Designing a minibinder against copper resistance protein C

The target was copper resistance protein C from Gammaproteobacteria: MKSSNVIRSFALVLAIAAGQFSLQVAHAHAALQQSTPAANAVVASPGQIDLVFNETLIPRASRLKLLMKHGSSTMPIENFTTEIVNNGKTLRAKLPGPLAPGVYTVEYRAVGGDNHPMPGSFSFTVR

The starting design was a minibinder of 63 residues: QPLFYFWDDYDEYLYRQFVRRGLAPRLRAEKARLRAAGGASDIEIQSALFEIMLQEELRRRAQ

Backbone model:
Amino acid sequence: MKSSNVIRSFALVLAIAAGQFSLQVAHAHAALQQSTPAANAVVASPGQIDLVFNETLIPRASRLKLLMKHGSSTMPIENFTTEIVNNGKTLRAKLPGPLAPGVYTVEYRAVGGDNHPMPGSFSFTVR
Amino acid sequence: QPLFYFWDDYDEYLYRQFVRRGLAPRLRAEKARLRAAGGASDIEIQSALFEIMLQEELRRRAQ
Repeated sequence: MKSSNVIRSFALVLAIAAGQFSLQVAHAHAALQQSTPAANAVVASPGQIDLVFNETLIPRASRLKLLMKHGSSTMPIENFTTEIVNNGKTLRAKLPGPLAPGVYTVEYRAVGGDNHPMPGSFSFTVR
Repeated sequence: QPLFYFWDDYDEYLYRQFVRRGLAPRLRAEKARLRAAGGASDIEIQSALFEIMLQEELRRRAQ
């Protein structure tokens, strides 16, 4: 009695072939690779803030905020401009003048080619 | 209390288009869902709402 071995082998091959059609297109999300100032750094007042990402950003959808710690609350710093540099991978804030000594938080929203916004934050200290 | 905090004029544009189409209930539902699930920060919630509006605008433009 050998008639069912071919059917069992055929079913196994079909299961393997069906598994091969489970191709998933992994969309790369924007991810922060490094910043200047670095997270938790203590620095002299920077002239600019750079966020370096793993991929090219969409400029109109990628933004940052700069917040100064003020007691138990924060005060936004709003008088800077932003640009995208480094072949689209760096979100830069250009500061118009010195930052006062204190603790600052950078909040960001980075959007790459998959149109998926990736939020994040880090802090640094100006001495 | 605002449903969505604008980062800039582009955020406001997307929000106003979204509301004009009668789609604001989707933002309220998603915000409520994320708050009930817990663990999402304010900027993560804002980013999720922005994504909903961005994807709808991109879909509309492709029509």

The site lay across the target's strands, where Arg63, Lys65 and Arg109 offered positive charges and long side chains to lean on. It took in the helical Arg60 and Ala61 and the stretch from Asn115 to Pro119. The binder met this surface with an early loop carrying Trp7 and Asp8, with Tyr10 and Asp11 of its first helix, and with one face of its third helix.

The structures and effects on binding are a prediction model's presumably sensible guesses, and none was measured. Each candidate was made from the best design so far, called the reference, and compared with it.

1. Changing Leu54 to Met, in the binder's third helix, left computed binding about level. Leucine had rested against target Asn115, and the longer, more flexible methionine also reached Val111 and Pro117. Touching more of the target brought no predicted benefit, and the leucine stayed.

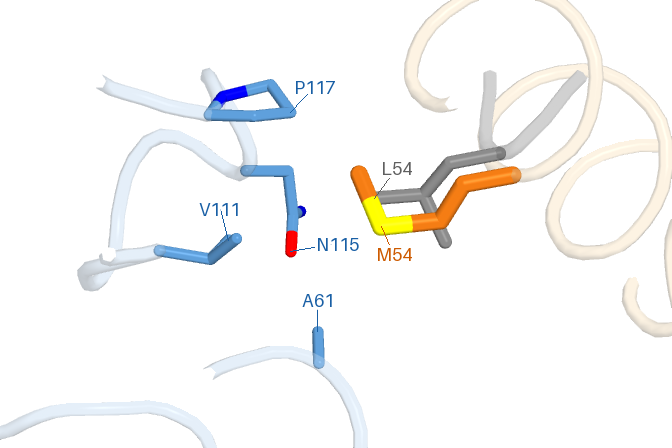
Binder Leu54 to Met, with the old side chain in gray, the new one in orange, and target Ala61, Val111, Asn115 and Pro117 in blue. The close-ups each come from a single predicted structure, whose polar contacts are dashed; the text follows the consensus of the predictions, so the two can differ.

2. With Phe50 to Tyr, a turn earlier in that helix, computed binding went down sharply. The phenyl ring had lain against target Ala61, Arg109 and Pro117, whereas the candidate could not be placed reliably. Tyrosine adds only a hydroxyl, so this spot may be unable to house a polar group or the extra length.

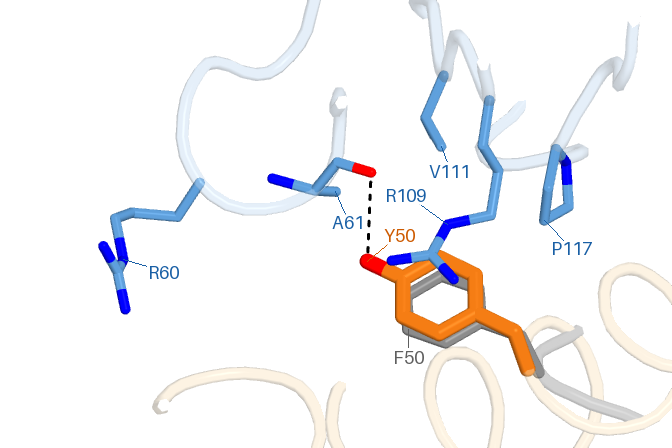
Binder Phe50 to Tyr, among target Arg60, Ala61, Arg109, Val111 and Pro117.

3. Trp7 to Glu, Ile43 to Met, Phe50 to Leu and Gln55 to Leu came together, and were expected to hurt badly. No dependable binding position emerged. In the reference, Trp7 had spread over target Arg63, Leu64, Lys65, Tyr108 and Arg109, Ile43 had touched Glu107 and Pro119, and Gln55 had hydrogen-bonded to the backbone of Asn115. Losing aromatic surface and a hydrogen-bonding amide could explain the result, but no single substitution could be blamed.

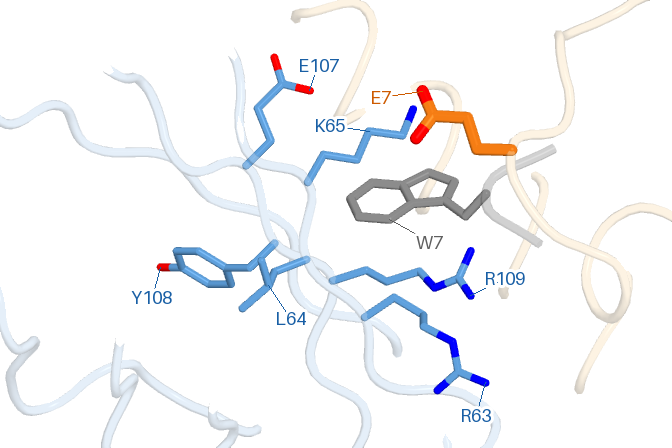
Binder Trp7 to Glu, laid onto the reference's pose, with target Arg63 through Lys65 and Glu107 through Arg109.

4. In the binder's first helix, Tyr10 to Arg sent computed binding far down. Tyrosine had leaned on target Arg60, and without it the complex had no trustworthy arrangement. Placing a positive charge beside that arginine plausibly turned useful packing into repulsion.

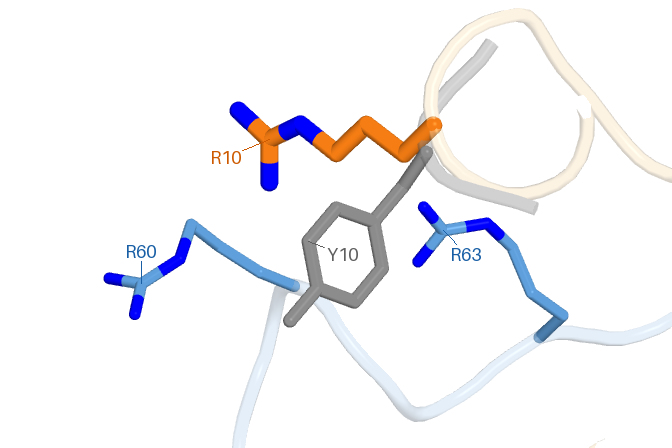
Binder Tyr10 to Arg, beside target Arg60 and Arg63.

5. Ser47 to Trp, in the third helix, was expected to hurt a great deal. Serine had touched target Pro119 and hydrogen-bonded to the backbone of Pro117; tryptophan met Arg109 and Pro119 without that bond. Binder Ile43 lost Glu107 and Pro119, and Gln55 lost its bond to Asn115, although Trp7 gained a backbone bond to target Lys65 and Leu54 reached Ala61. The bulky ring seemed to have shifted the helix on the target.

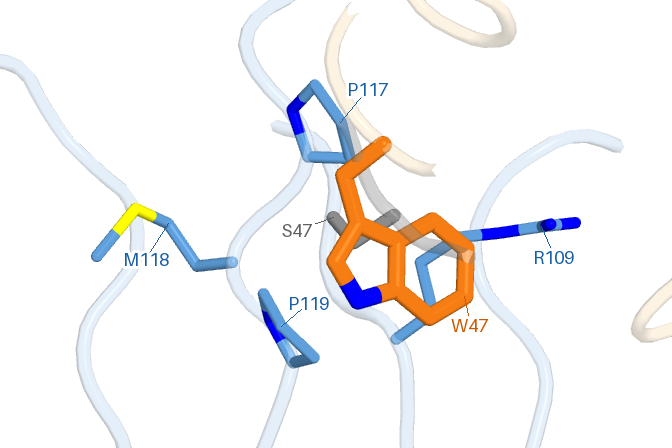
Binder Ser47 to Trp, with target Arg109, Pro117, Met118 and Pro119.

6. The next substitution was Phe18 to Ala, in the first helix, and computed binding went up. Neither side chain made lasting contact with the target, so direct contacts did not explain the gain. An effect on how the binder's own helices settled was one possibility. This candidate became the reference.

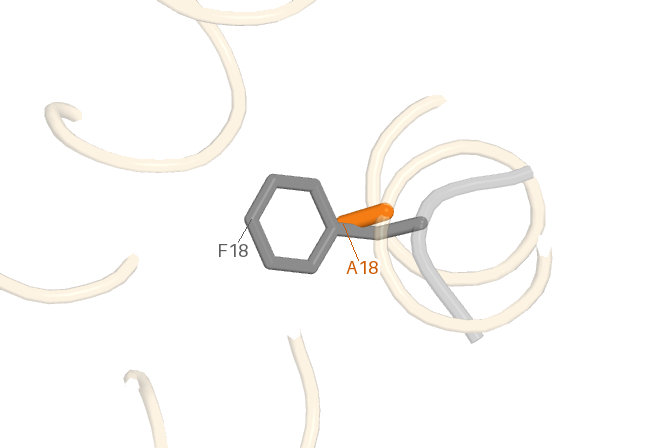
Binder Phe18 to Ala, with no target residue near enough to be drawn.

7. Ser47 to Asn produced a steep fall in computed binding. In the new reference, serine simply touched target Pro119. Asparagine touched Arg109 and Pro117 instead, and binder Gln55 again lost its bond to the Asn115 backbone. As with tryptophan, a side chain reaching farther than serine may have disturbed the seating of the helix.

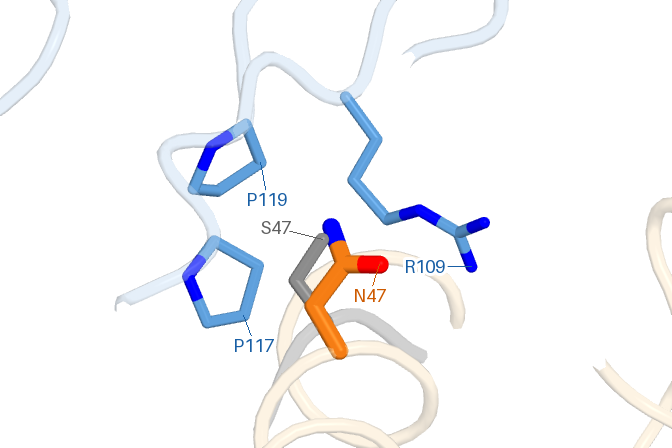
Binder Ser47 to Asn, near target Arg109, Pro117 and Pro119.

8. Tyr10 to Leu was expected to hurt. Leucine kept the contacts that tyrosine now made with target Arg60 and Ala61, but binder Phe50 lost touch with Ala61. A new salt bridge from binder Asp8 to target Arg60 and a restored bond from Ser47 to the Pro117 backbone did not compensate. A flat ring may lie against arginine better than an aliphatic side chain does.

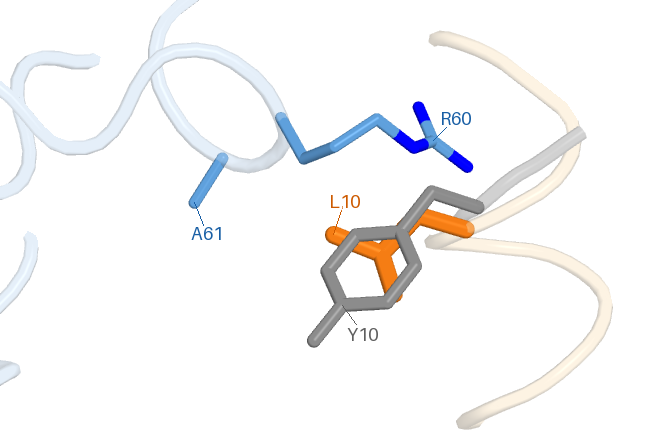
Binder Tyr10 to Leu, next to target Arg60 and Ala61.

9. A candidate combined Trp7 to Val, Tyr10 to Lys, Glu51 to Tyr and Leu58 to Thr, and its computed binding dropped heavily. Its position on the target was uncertain. Binder Glu51 had hydrogen-bonded to target His116, and Leu58 had rested on Asn115. Beyond altering those, the set removed Trp7's broad ring and put a positive charge where Tyr10 had met target Arg60. Any of these might have contributed.

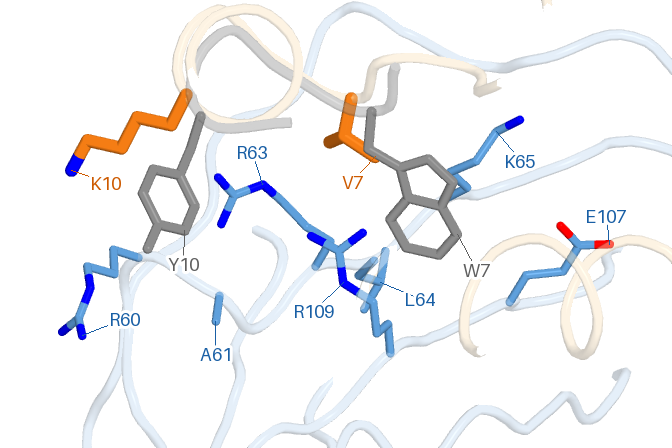
Binder Trp7 to Val and Tyr10 to Lys, with target residues including Arg60, Arg63, Lys65 and Arg109.

10. Taken together, Trp7 to Arg, Ser47 to Asp, Phe50 to Gln and Glu51 to Asp were expected to hurt severely. There was no reliable complex from which to read new contacts. Arginine replaced a ring that had lain among the target's positive side chains, and glutamine replaced the nonpolar cover over target Ala61 and Pro117. Both looked chemically unfavorable, though their effects could not be separated from those of the aspartates.

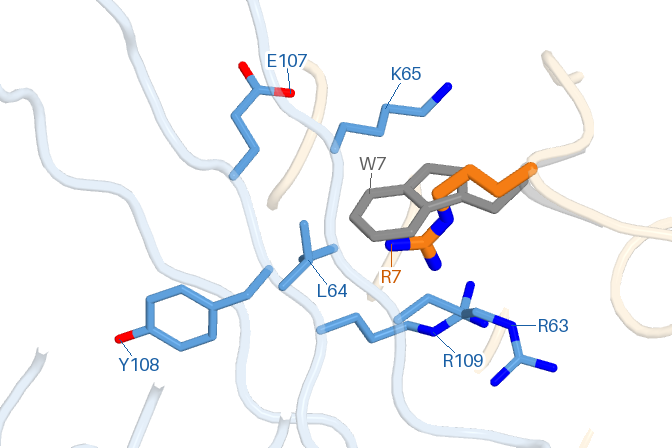
Binder Trp7 to Arg, overlaid on the reference's pose, with target Arg63 through Lys65 and Glu107 through Arg109.

11. After Phe50 to Trp alone, computed binding went down a long way. Tryptophan retained target Ala61, Arg109 and Pro117 and added Val111, while binder Ser47 picked up Pro117. However, binder Tyr10 lost Ala61, and Gln55 lost its bond to Asn115. Together with the tyrosine result, this suggested a space that fitted phenylalanine and little more.

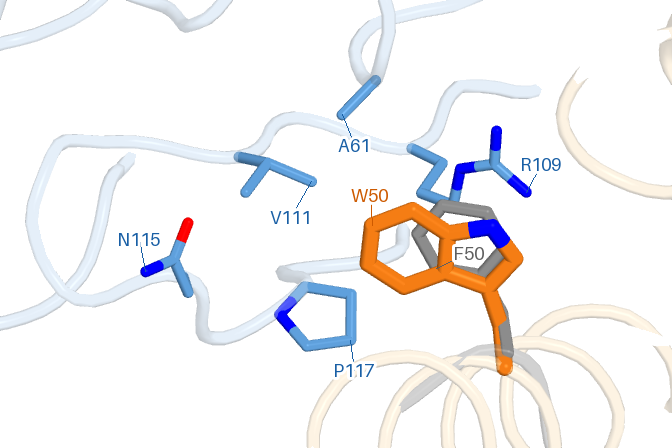
Binder Phe50 to Trp, among target Ala61, Arg109, Val111, Asn115 and Pro117.

12. Tyr10 to Val was expected to do substantial harm. Where tyrosine had lain against target Arg60 and Ala61, valine only grazed Arg60 and Arg63. Binder Ser47 regained its bond to the Pro117 backbone, but valine was probably too short to replace the ring's packing.

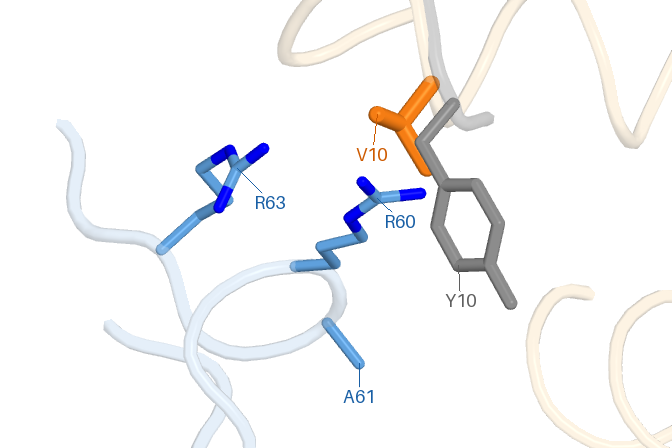
Binder Tyr10 to Val, with target Arg60, Ala61 and Arg63.

13. With Asp8 to Thr, Phe50 to Trp, Glu51 to Lys and Arg61 to Tyr in the binder, computed binding fell sharply. No convincing placement was found. The set removed a possible repulsion between binder Arg61 and target Arg60, but also the acid that paired with target Arg63 and the one that bonded to His116. It included the tryptophan already predicted to be costly alone, so the other substitutions could not be judged.

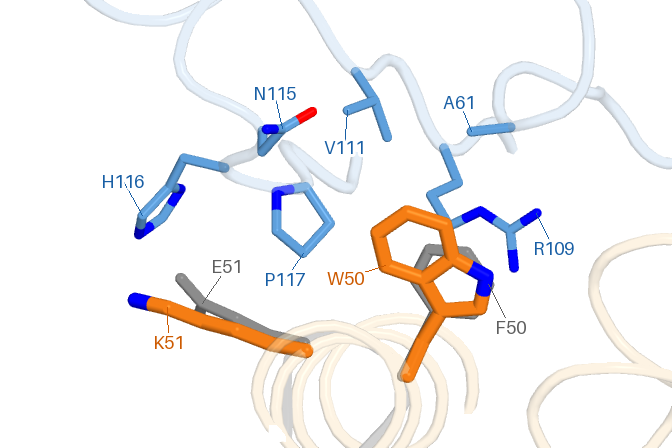
Binder Phe50 to Trp and Glu51 to Lys, with target residues including Ala61, Arg109, His116 and Pro117.

14. Tyr10 to Trp brought computed binding down. The larger ring kept target Arg60 but gave up Ala61, while binder Ser47 recovered its bond to the Pro117 backbone. Being aromatic was apparently not enough, and tyrosine's particular shape may have mattered.

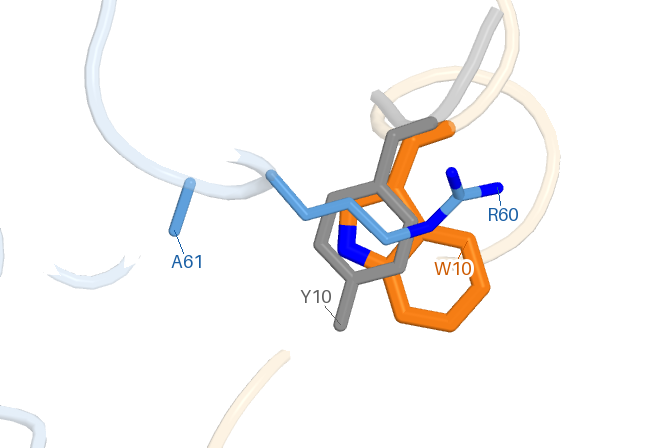
Binder Tyr10 to Trp, beside target Arg60 and Ala61.

15. At the same position, Tyr10 to Ile was expected to hurt greatly. Isoleucine merely brushed target Arg60 and Arg109. Its isomer leucine had kept tyrosine's contacts and cost less, which pointed to shape. Like valine, isoleucine branches next to the backbone, and may have put too little bulk where the target could meet it.

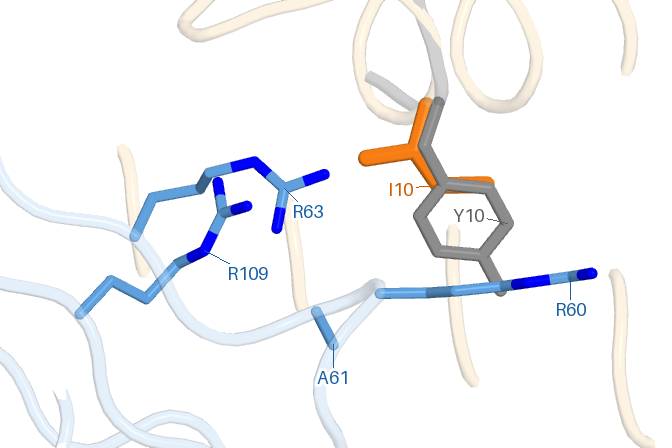
Binder Tyr10 to Ile, with target Arg60, Ala61, Arg63 and Arg109.

16. Ile43 to Leu, in the third helix, raised computed binding. Both side chains touched target Glu107 and Pro119, but leucine exchanged Tyr108 for Gly120, and binder Ser47 again bonded to the Pro117 backbone. Moving the branch outward may have improved the fit against the strand, and leucine also generally suits a helix better. This candidate, carrying Ala18 and Leu43, became the reference.

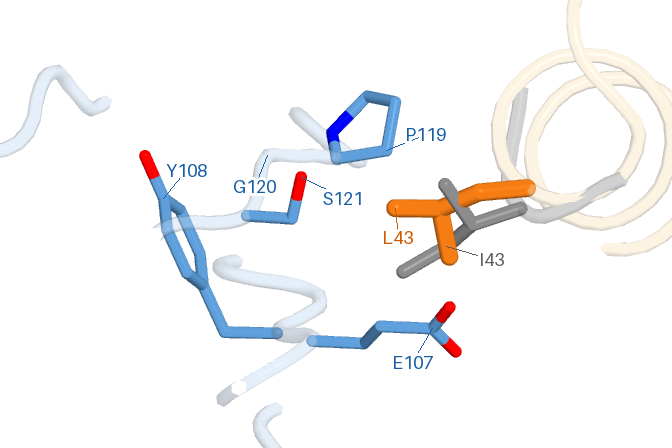
Binder Ile43 to Leu, with target Glu107, Tyr108, Pro119, Gly120 and Ser121.

17. Tyr5 to Glu, Phe6 to Pro, Ser47 to Val and Leu58 to Ile came together, and were expected to help. In the binder's loop, Glu5 formed a salt bridge with target Lys65, which tyrosine had only skimmed. Pro6, like the phenylalanine, had no steady contact, though it might have stiffened the loop. Val47 gave up serine's hydrogen bond but nestled against target Arg109, Pro117 and Pro119, perhaps because it was both compact and nonpolar. Ile58 stayed on target Asn115, while binder Leu54 left it, and Glu51 stopped packing against His116 but kept its hydrogen bond. No substitution could be credited alone, and all were carried forward.

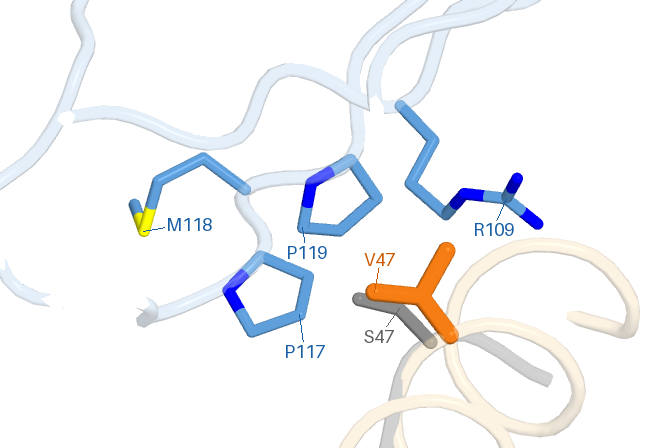
Binder Ser47 to Val, with target Arg109, Pro117, Met118 and Pro119.

That last candidate was the best overall, with computed binding far above the start. It carried Tyr5 to Glu, Phe6 to Pro, Phe18 to Ala, Ile43 to Leu, Ser47 to Val and Leu58 to Ile.

Its sequence was: QPLFEPWDDYDEYLYRQAVRRGLAPRLRAEKARLRAAGGASDLEIQVALFEIMLQEEIRRRAQ

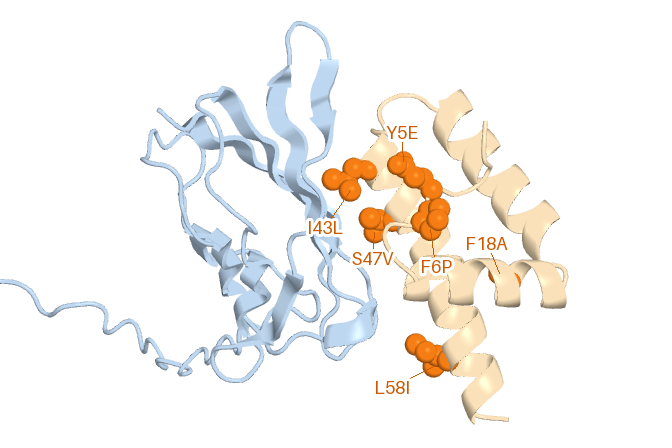
The whole final complex, with the target in pale blue, the binder in pale orange, and side chains that differ from the start as orange spheres.

For this target, the predictions favored a binder with aromatic side chains lying against the target's arginines. Tyr10 did better than every replacement tried, and Phe50 tolerated neither a hydroxyl nor a larger ring. Trp7 covered the strands broadly, although it was only ever replaced alongside other residues.

Around those rings, the favored design paired binder Glu5, Asp8 and Asp11 with target Lys65, Arg63 and Arg109, respectively. Binder Glu51 hydrogen-bonded to target His116, and Gln55 to the backbone of Asn115. Over target Pro119, the predictions preferred leucine at binder position 43 and a small residue at 47, either serine or, as part of a combined change, valine. Away from the interface, they preferred alanine to phenylalanine at 18.

The predictions argued against a positive charge or an early-branching side chain at binder position 10, longer side chains at 47, and extra bulk at 50. A side chain that gained contacts while its neighbors lost theirs was often expected to hurt.